Designing a minibinder for a rosid pectate lyase superfamily protein

The target is a pectate lyase superfamily protein domain-containing protein from rosids.

Target sequence: MPGNTQTRIVNSYMDYTGIVAEDPVQLHISSSFFLGDAFIVLKSINGVAKGVYIVDNLFSGKNNGVEIVKLDQSNGAFKQIDKVFVDRNTVQGMNTRATIARASMQGNGTWTVDFSSILLFPNLIKHVQYSFSASGSSFPNHALRNVSENRVVIESDVAVPATVFVTVDQGVTS

Starting binder sequence: GPYINVQKLPGANTLIVGIIDEKEKRIYLYLINMEGLSEEDIIEQIREIVKESGYDPKTQEELFEEAKKQYLEAMKQ

Predicted starting complex, target first:
Amino acid sequence: MPGNTQTRIVNSYMDYTGIVAEDPVQLHISSSFFLGDAFIVLKSINGVAKGVYIVDNLFSGKNNGVEIVKLDQSNGAFKQIDKVFVDRNTVQGMNTRATIARASMQGNGTWTVDFSSILLFPNLIKHVQYSFSASGSSFPNHALRNVSENRVVIESDVAVPATVFVTVDQGVTS
Amino acid sequence: GPYINVQKLPGANTLIVGIIDEKEKRIYLYLINMEGLSEEDIIEQIREIVKESGYDPKTQEELFEEAKKQYLEAMKQ
Repeated sequence: MPGNTQTRIVNSYMDYTGIVAEDPVQLHISSSFFLGDAFIVLKSINGVAKGVYIVDNLFSGKNNGVEIVKLDQSNGAFKQIDKVFVDRNTVQGMNTRATIARASMQGNGTWTVDFSSILLFPNLIKHVQYSFSASGSSFPNHALRNVSENRVVIESDVAVPATVFVTVDQGVTS
Repeated sequence: GPYINVQKLPGANTLIVGIIDEKEKRIYLYLINMEGLSEEDIIEQIREIVKESGYDPKTQEELFEEAKKQYLEAMKQ
């Protein structure tokens, strides 16, 4: 059973620092500055990531392709992933990763939105919200058809020009 | 050369193992969740952290022995 204590890193200055959190449980990293390509790694030892909050931080780097948050599953895959939130971080000169992502797409009849370049976990979309915005007077039927491998597919019953707005979430408990 | 710092966070079941290399301008902070781990488990996890650092074997041994000492001292409080 995970412990009841929390680890909090708040309003902190991290310069040229790599944080490696092993089997993180109740870890809060917020309102902090990660400078000089500083980053966070979530590392699986026993496959646990529960109650992880990496939110409202500034990450600033030197365009070296460093991801702000990444997984290390070299010692085994994460098997218990619950309430992992990586969101609302400001990123400059580094690669964004998040557990919540948003996109819009104009299309006609079928909309396929791929979040693989942004989402932290490779196949863990737990919740999808979307809106369907078409002009004109018709009321086409539409539905979410597929969610897999960080991709979302929406279809309408007739070919109609429309914009879909999609939010995907890997952190919420379903 | 590199040095190591080990501390227990007050009010948390988390151990922080920091490896600091001033010459290479690098800091690594390992956060170990001690929940459900024995002293022997934690010492072995510290050993693996030091091994993964990639320093020469003599440096690894020095870092490990110092980290173990600091861990045991931190747990007496």

All structures and binding effects described here come from a model, and experiments might show something different.

1. What happens when the starting binder receives Ile27→Val and Ile43→Leu? Prediction: The modelled interaction gets stronger, and both mutations are kept. In the binder's third strand, Val27 preserves the backbone hydrogen bonds to the target's Tyr16 and Gly18 but loses isoleucine's contact with Thr17. Position 43, in the first helix, has no lasting target contact with either residue. These contacts do not explain the gain, and neither mutation can be credited alone.

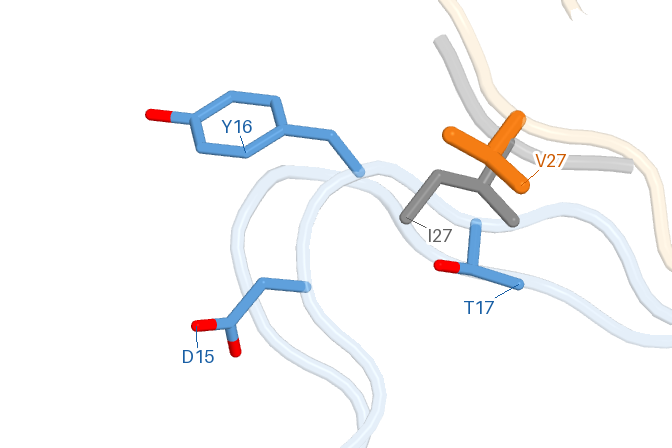
Ile27→Val beside the target's Asp15, Tyr16 and Thr17, with the old side chain in gray, the new one in orange and target residues in blue. Dashes in these pictures mark polar contacts in a single prediction; the discussion ignores those that don't recur across predictions.

2. How do Gly11→Lys and Leu31→Phe affect the best design so far? Prediction: Predicted affinity decreases sharply, and both are discarded. Leu31, in the third strand, lies against the target's Ile19 and Ala21 and forms backbone hydrogen bonds with Val20 and Glu22. The variant adopts a different pose, with Phe31 meeting Pro24, Val25 and Leu27 of the target instead. Lys11 loses glycine's faint loop contact with the target's Asn4. The ring may fit leucine's site poorly, though the lysine could also contribute.

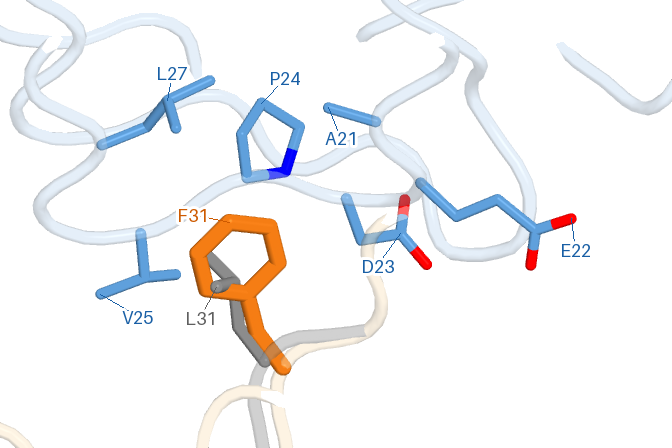
Leu31→Phe with the target's Ala21, Glu22, Asp23, Pro24, Val25 and Leu27.

3. What does Ile49→Glu do in the binder's first helix? Prediction: The variant ranks about the same and is not adopted. Ile49 only grazes the target's Glu22, whereas Glu49 rests against it, bringing negative charges together. Elsewhere, the binder gains contacts with the target's Thr7 and Tyr16, while its Arg26 loses those with Thr17, Asp37 and Phe39. The gains and losses may cancel.

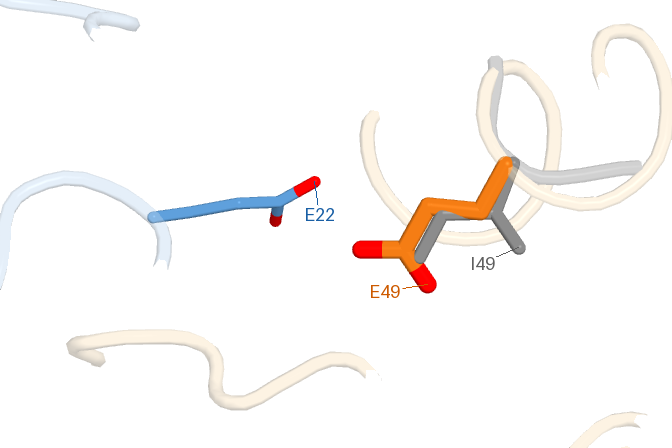
Ile49→Glu next to the target's Glu22.

4. What follows from Asp21→Asn in the binder's second strand? Prediction: This mutation is expected to enhance affinity and is carried forward. Neither residue makes steady contact with the target, but the neighboring strand gains contacts: binder Val27 with target Thr17, Tyr28 with Val20, and Leu29 with Met14. Removing the charge may help that strand settle, which would be an indirect effect.

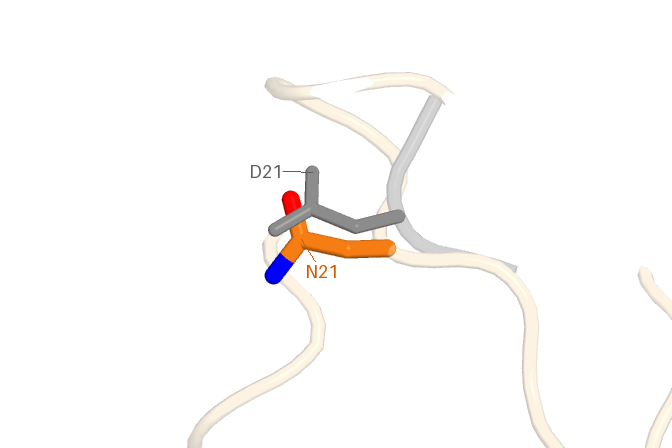
Asp21→Asn, with no target residue close enough to be drawn.

5. How does the binder respond to Val27→Pro? Prediction: It becomes a better predicted binder, and Pro27 stays. Val27 touches the target's Thr17, while Pro27 sits against Tyr16, and both form a backbone hydrogen bond with Gly18. Proline often disrupts strands because it lacks an amide hydrogen, but its carbonyl can still accept a bond. Its rigid ring may suit the aromatic surface of Tyr16.

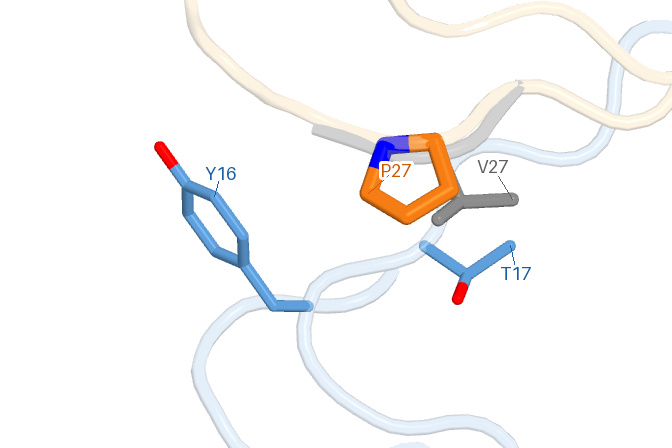
Val27→Pro near the target's Tyr16 and Thr17.

6. What is the effect of Leu31→Tyr together with Leu37→Ala? Prediction: The modelled interaction gets much weaker, so neither is kept. Tyr31 retains the backbone bonds to the target's Val20 and Glu22 and the contact with Ile19, but trades Ala21 and Leu27 for Thr7 and Ile9. In a binder loop, Ala37 loses leucine's slight touch on the target's Asn46. Binder Pro27 also parts from target Tyr16. Intact backbone pairing is apparently not enough, and ring bulk at position 31 is again a suspect.

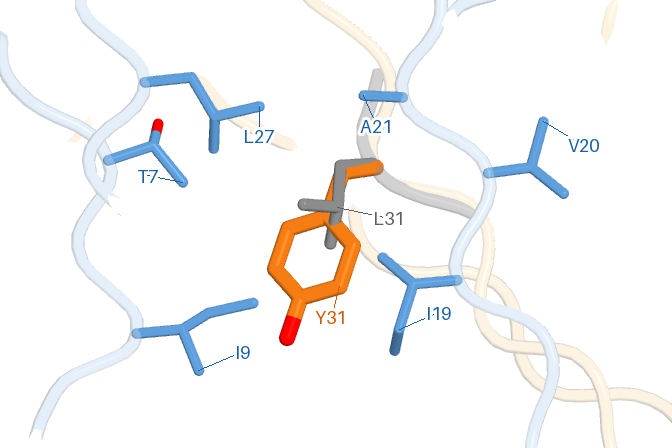
Leu31→Tyr among the target's Thr7, Ile9, Ile19, Val20, Ala21 and Leu27.

7. Where do Pro27→Ile and Tyr28→His leave the design? Prediction: The variant ranks far worse and is set aside. Ile27 adds a backbone bond to the target's Tyr16 but lacks proline's side-chain contact there. Binder Tyr28 covers the target's Gly18, Val20 and Phe39, whereas the smaller, more polar His28 reaches only Gly18. The backbone bond from binder Glu24 to Tyr16 also disappears. Reduced hydrophobic coverage is a plausible cause, though this variant also undoes the favorable proline.

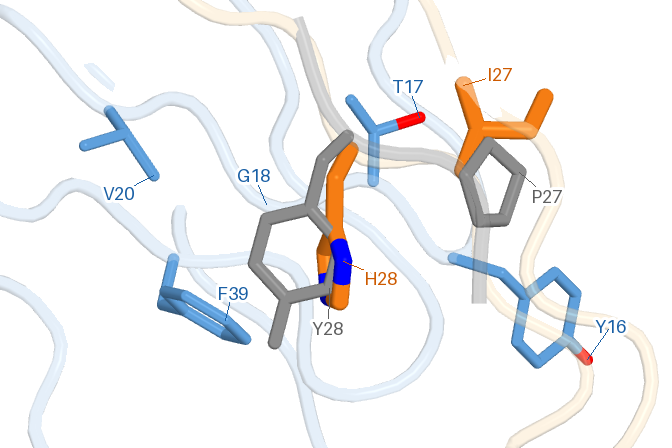
Pro27→Ile and Tyr28→His with the target's Tyr16, Thr17, Gly18, Val20 and Phe39.

8. What comes of combining Ala12→Glu and Lys25→Phe? Prediction: The pair is expected to reduce affinity greatly and is dropped. Ala12, in a binder loop, brushes the target's Thr5 and Gln6, while Glu12 hydrogen-bonds to the backbone of Thr7. In the third strand, Phe25 loses lysine's marginal contact with the target's Tyr16. Binder Glu24 and Arg26 also let go of Tyr16, and Arg26 leaves Thr17. Loosening this end of the strand probably outweighs the new bond.

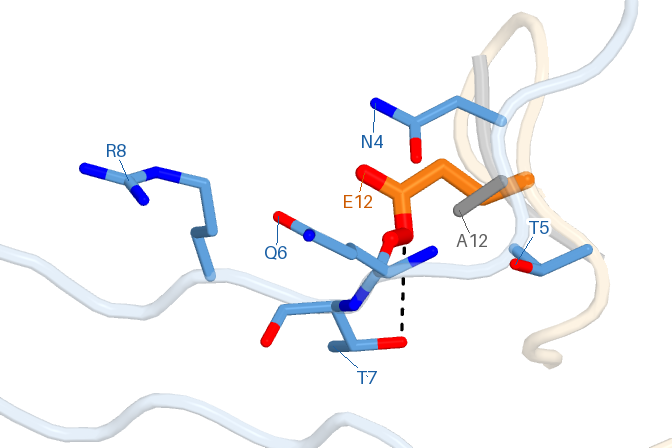
Ala12→Glu alongside the target's Asn4, Thr5, Gln6, Thr7 and Arg8.

9. How does Leu29→Phe fare in the binder's third strand? Prediction: Predicted affinity is essentially unchanged, and leucine remains. Phe29 keeps the backbone bonds to the target's Gly18 and Val20 and the contact with Thr17, losing only Met14. This position seems to accept either hydrophobic side chain, perhaps because its backbone does most of the work.

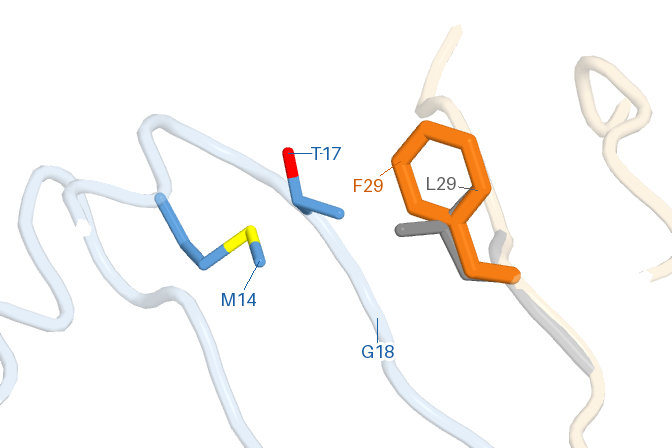
Leu29→Phe near the target's Met14, Thr17 and Gly18.

10. What does the model make of Gly36→Asn? Prediction: The modelled interaction stays much as it was, and the mutation is not retained. Neither residue at this binder loop position has a persistent target contact. Asparagine can adopt some of the backbone shapes that glycine favors, which may be why the loop tolerates it.

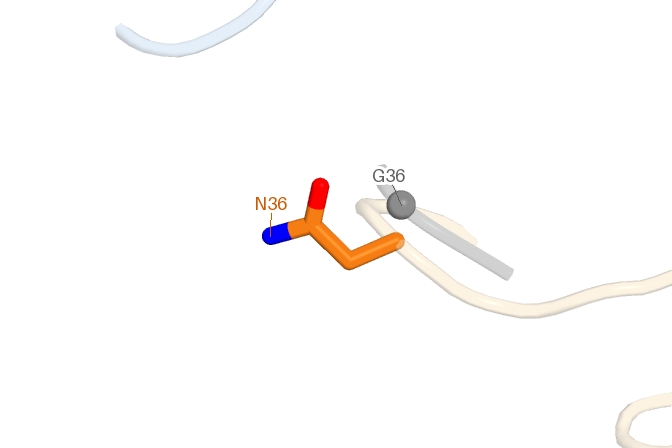
Gly36→Asn, with no target residue near enough to appear.

11. What happens with Ile32→Val and Gln45→Trp? Prediction: The result is a poorer predicted binder, and both are rejected. Val32, in the third strand, loses isoleucine's light contact with the target's Glu22. In the first helix, binder Gln45 lies against target Ile45, whereas Trp45 rests on Glu22 and hydrogen-bonds to it. The new bond does not make this pair an improvement, and the contacts do not show which mutation is responsible.

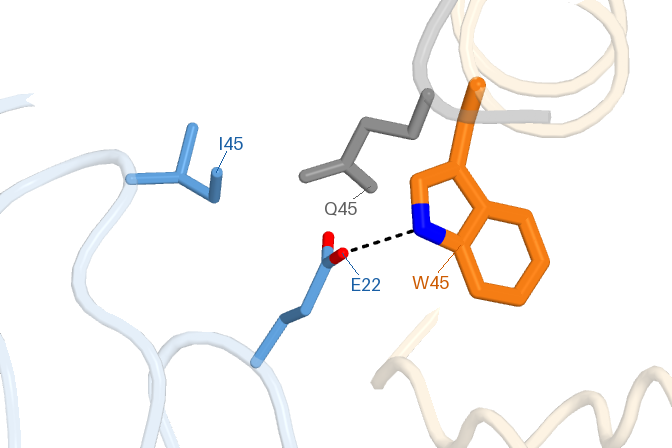
Gln45→Trp beside the target's Glu22 and Ile45.

12. How do Leu37→Arg and Gln45→Asp change matters? Prediction: Predicted affinity increases, and both join the best design so far. Binder Leu37 only skims the target's Asn46, but Arg37 forms a salt bridge with Glu22 and takes over the contact with target Ile45. Binder Asp45 gives up that contact and puts a like charge near Glu22. Binder Ile32 now rests on Glu22, while Asn33 bonds to its backbone and touches Asp23. Binder Leu29 loses target Met14, and binder Glu52 loses its salt bridge to Lys43. The arginine's charge and the longer strand pairing plausibly drive the gain, but neither mutation is tested alone.

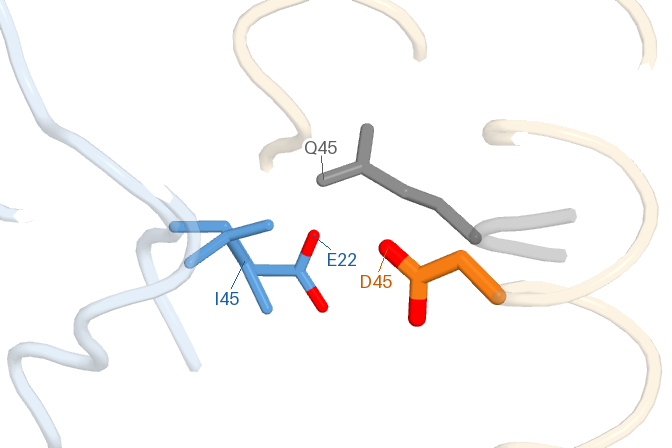
Gln45→Asp with the target's Glu22 and Ile45.

13. What results from Ala12→Val and Leu31→Gly? Prediction: The variant ranks far worse and goes no further. The pose shifts, and neither new residue holds a steady target contact. Binder Ala12 had a backbone bond to the target's Asn4 and a contact with Thr5, while Leu31 engaged the stretch from Ile19 to Glu22. Binder Arg26 and Pro27 lose contacts too. Glycine removes a hydrophobic anchor and favors strands poorly, and the branched valine may crowd its loop.

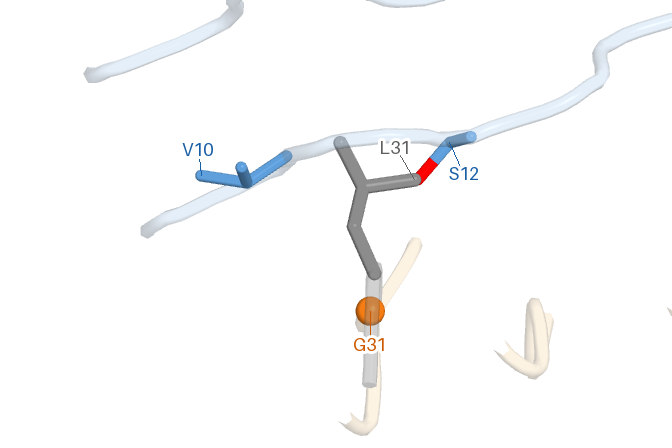
Leu31→Gly, shown with the target's Val10 and Ser12.

14. What is the outcome of Lys25→Met with Leu31→Arg? Prediction: The modelled interaction gets far weaker, and neither is adopted. The model cannot place this variant reliably on the target, so its contacts cannot be interpreted. Binder Lys25 had only a slight touch on the target's Tyr16, whereas Leu31 sat against Ile19 and Ala21. A long, charged arginine at that nonpolar site is the likelier cause, though this remains an inference.

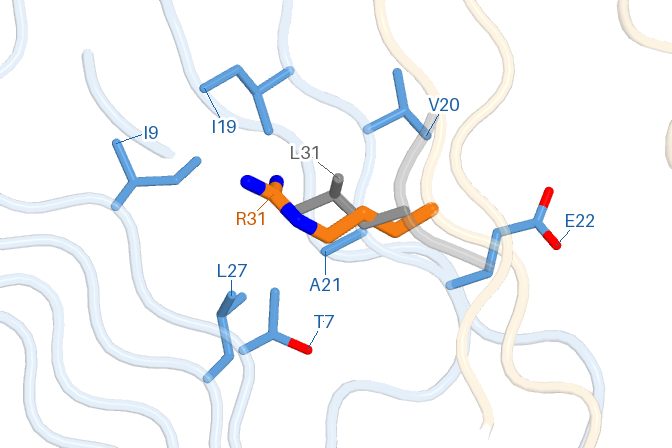
Leu31→Arg with the target's Thr7, Ile9, Ile19, Val20, Ala21, Glu22 and Leu27.

15. What do Glu24→Lys and Tyr28→Phe do? Prediction: They are expected to reduce affinity and are left out. Phe28 preserves tyrosine's contacts with the target's Gly18, Val20 and Phe39 and adds Ile19. Lys24, in a binder loop, loses the backbone hydrogen bond to the target's Tyr16. Binder Arg26 leaves Tyr16, Thr17 and Phe39 for the target's Gly36 and Asp37, while Pro27 gains Thr17. Since the ring keeps its contacts, the charge reversal may matter more, although a role for the lost hydroxyl cannot be excluded.

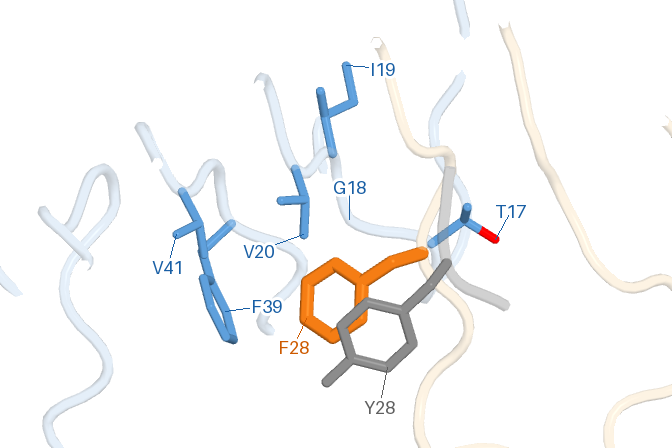
Tyr28→Phe against the target's Thr17, Gly18, Ile19, Val20, Phe39 and Val41.

The best design overall is variant 12, which carries Asp21→Asn, Ile27→Pro, Leu37→Arg, Ile43→Leu and Gln45→Asp. It is a far better predicted binder than the starting design, and its interface is modelled with confidence.

Final binder sequence: GPYINVQKLPGANTLIVGIINEKEKRPYLYLINMEGRSEEDILEDIREIVKESGYDPKTQEELFEEAKKQYLEAMKQ

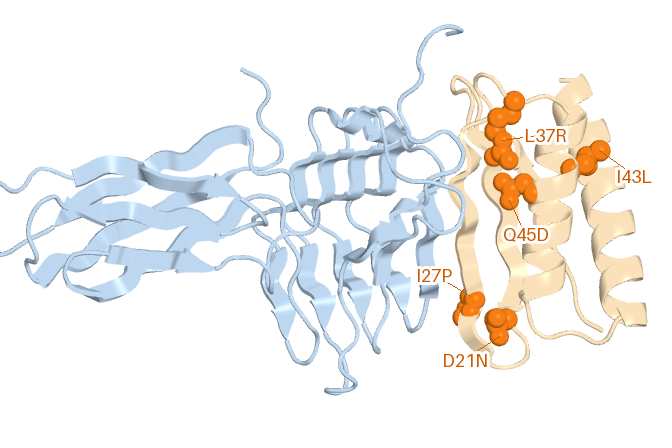
The whole final complex, with the target in pale blue, the binder in pale orange and side chains that differ from the start as orange spheres.

What does this target want from a binder? The predictions favor a strand, here binder residues 27 to 33, that pairs backbone to backbone with the target's Gly18, Val20 and Glu22. Along it, they favor proline at 27 against Tyr16, a large aromatic ring at 28 over Val20 and Phe39, leucine or phenylalanine at 29, and leucine at 31 against Ile19 and Ala21. At one end, binder Glu24 and Arg26 hold the region around the target's Tyr16. At the other, Arg37, introduced with Asp45, supplies a positive charge for Glu22. A small Ala12 fits beside the target's Asn4 and Thr5, and neutral asparagine is preferred to aspartate at binder position 21.

The predictions argue most consistently against replacing binder Leu31: variants with phenylalanine, tyrosine, glycine or arginine there all rank far worse, although each carries a second mutation. With the same caveat, they disfavor enlarging Ala12, putting histidine at 28, and changes that loosen the binder's hold on the target's Tyr16.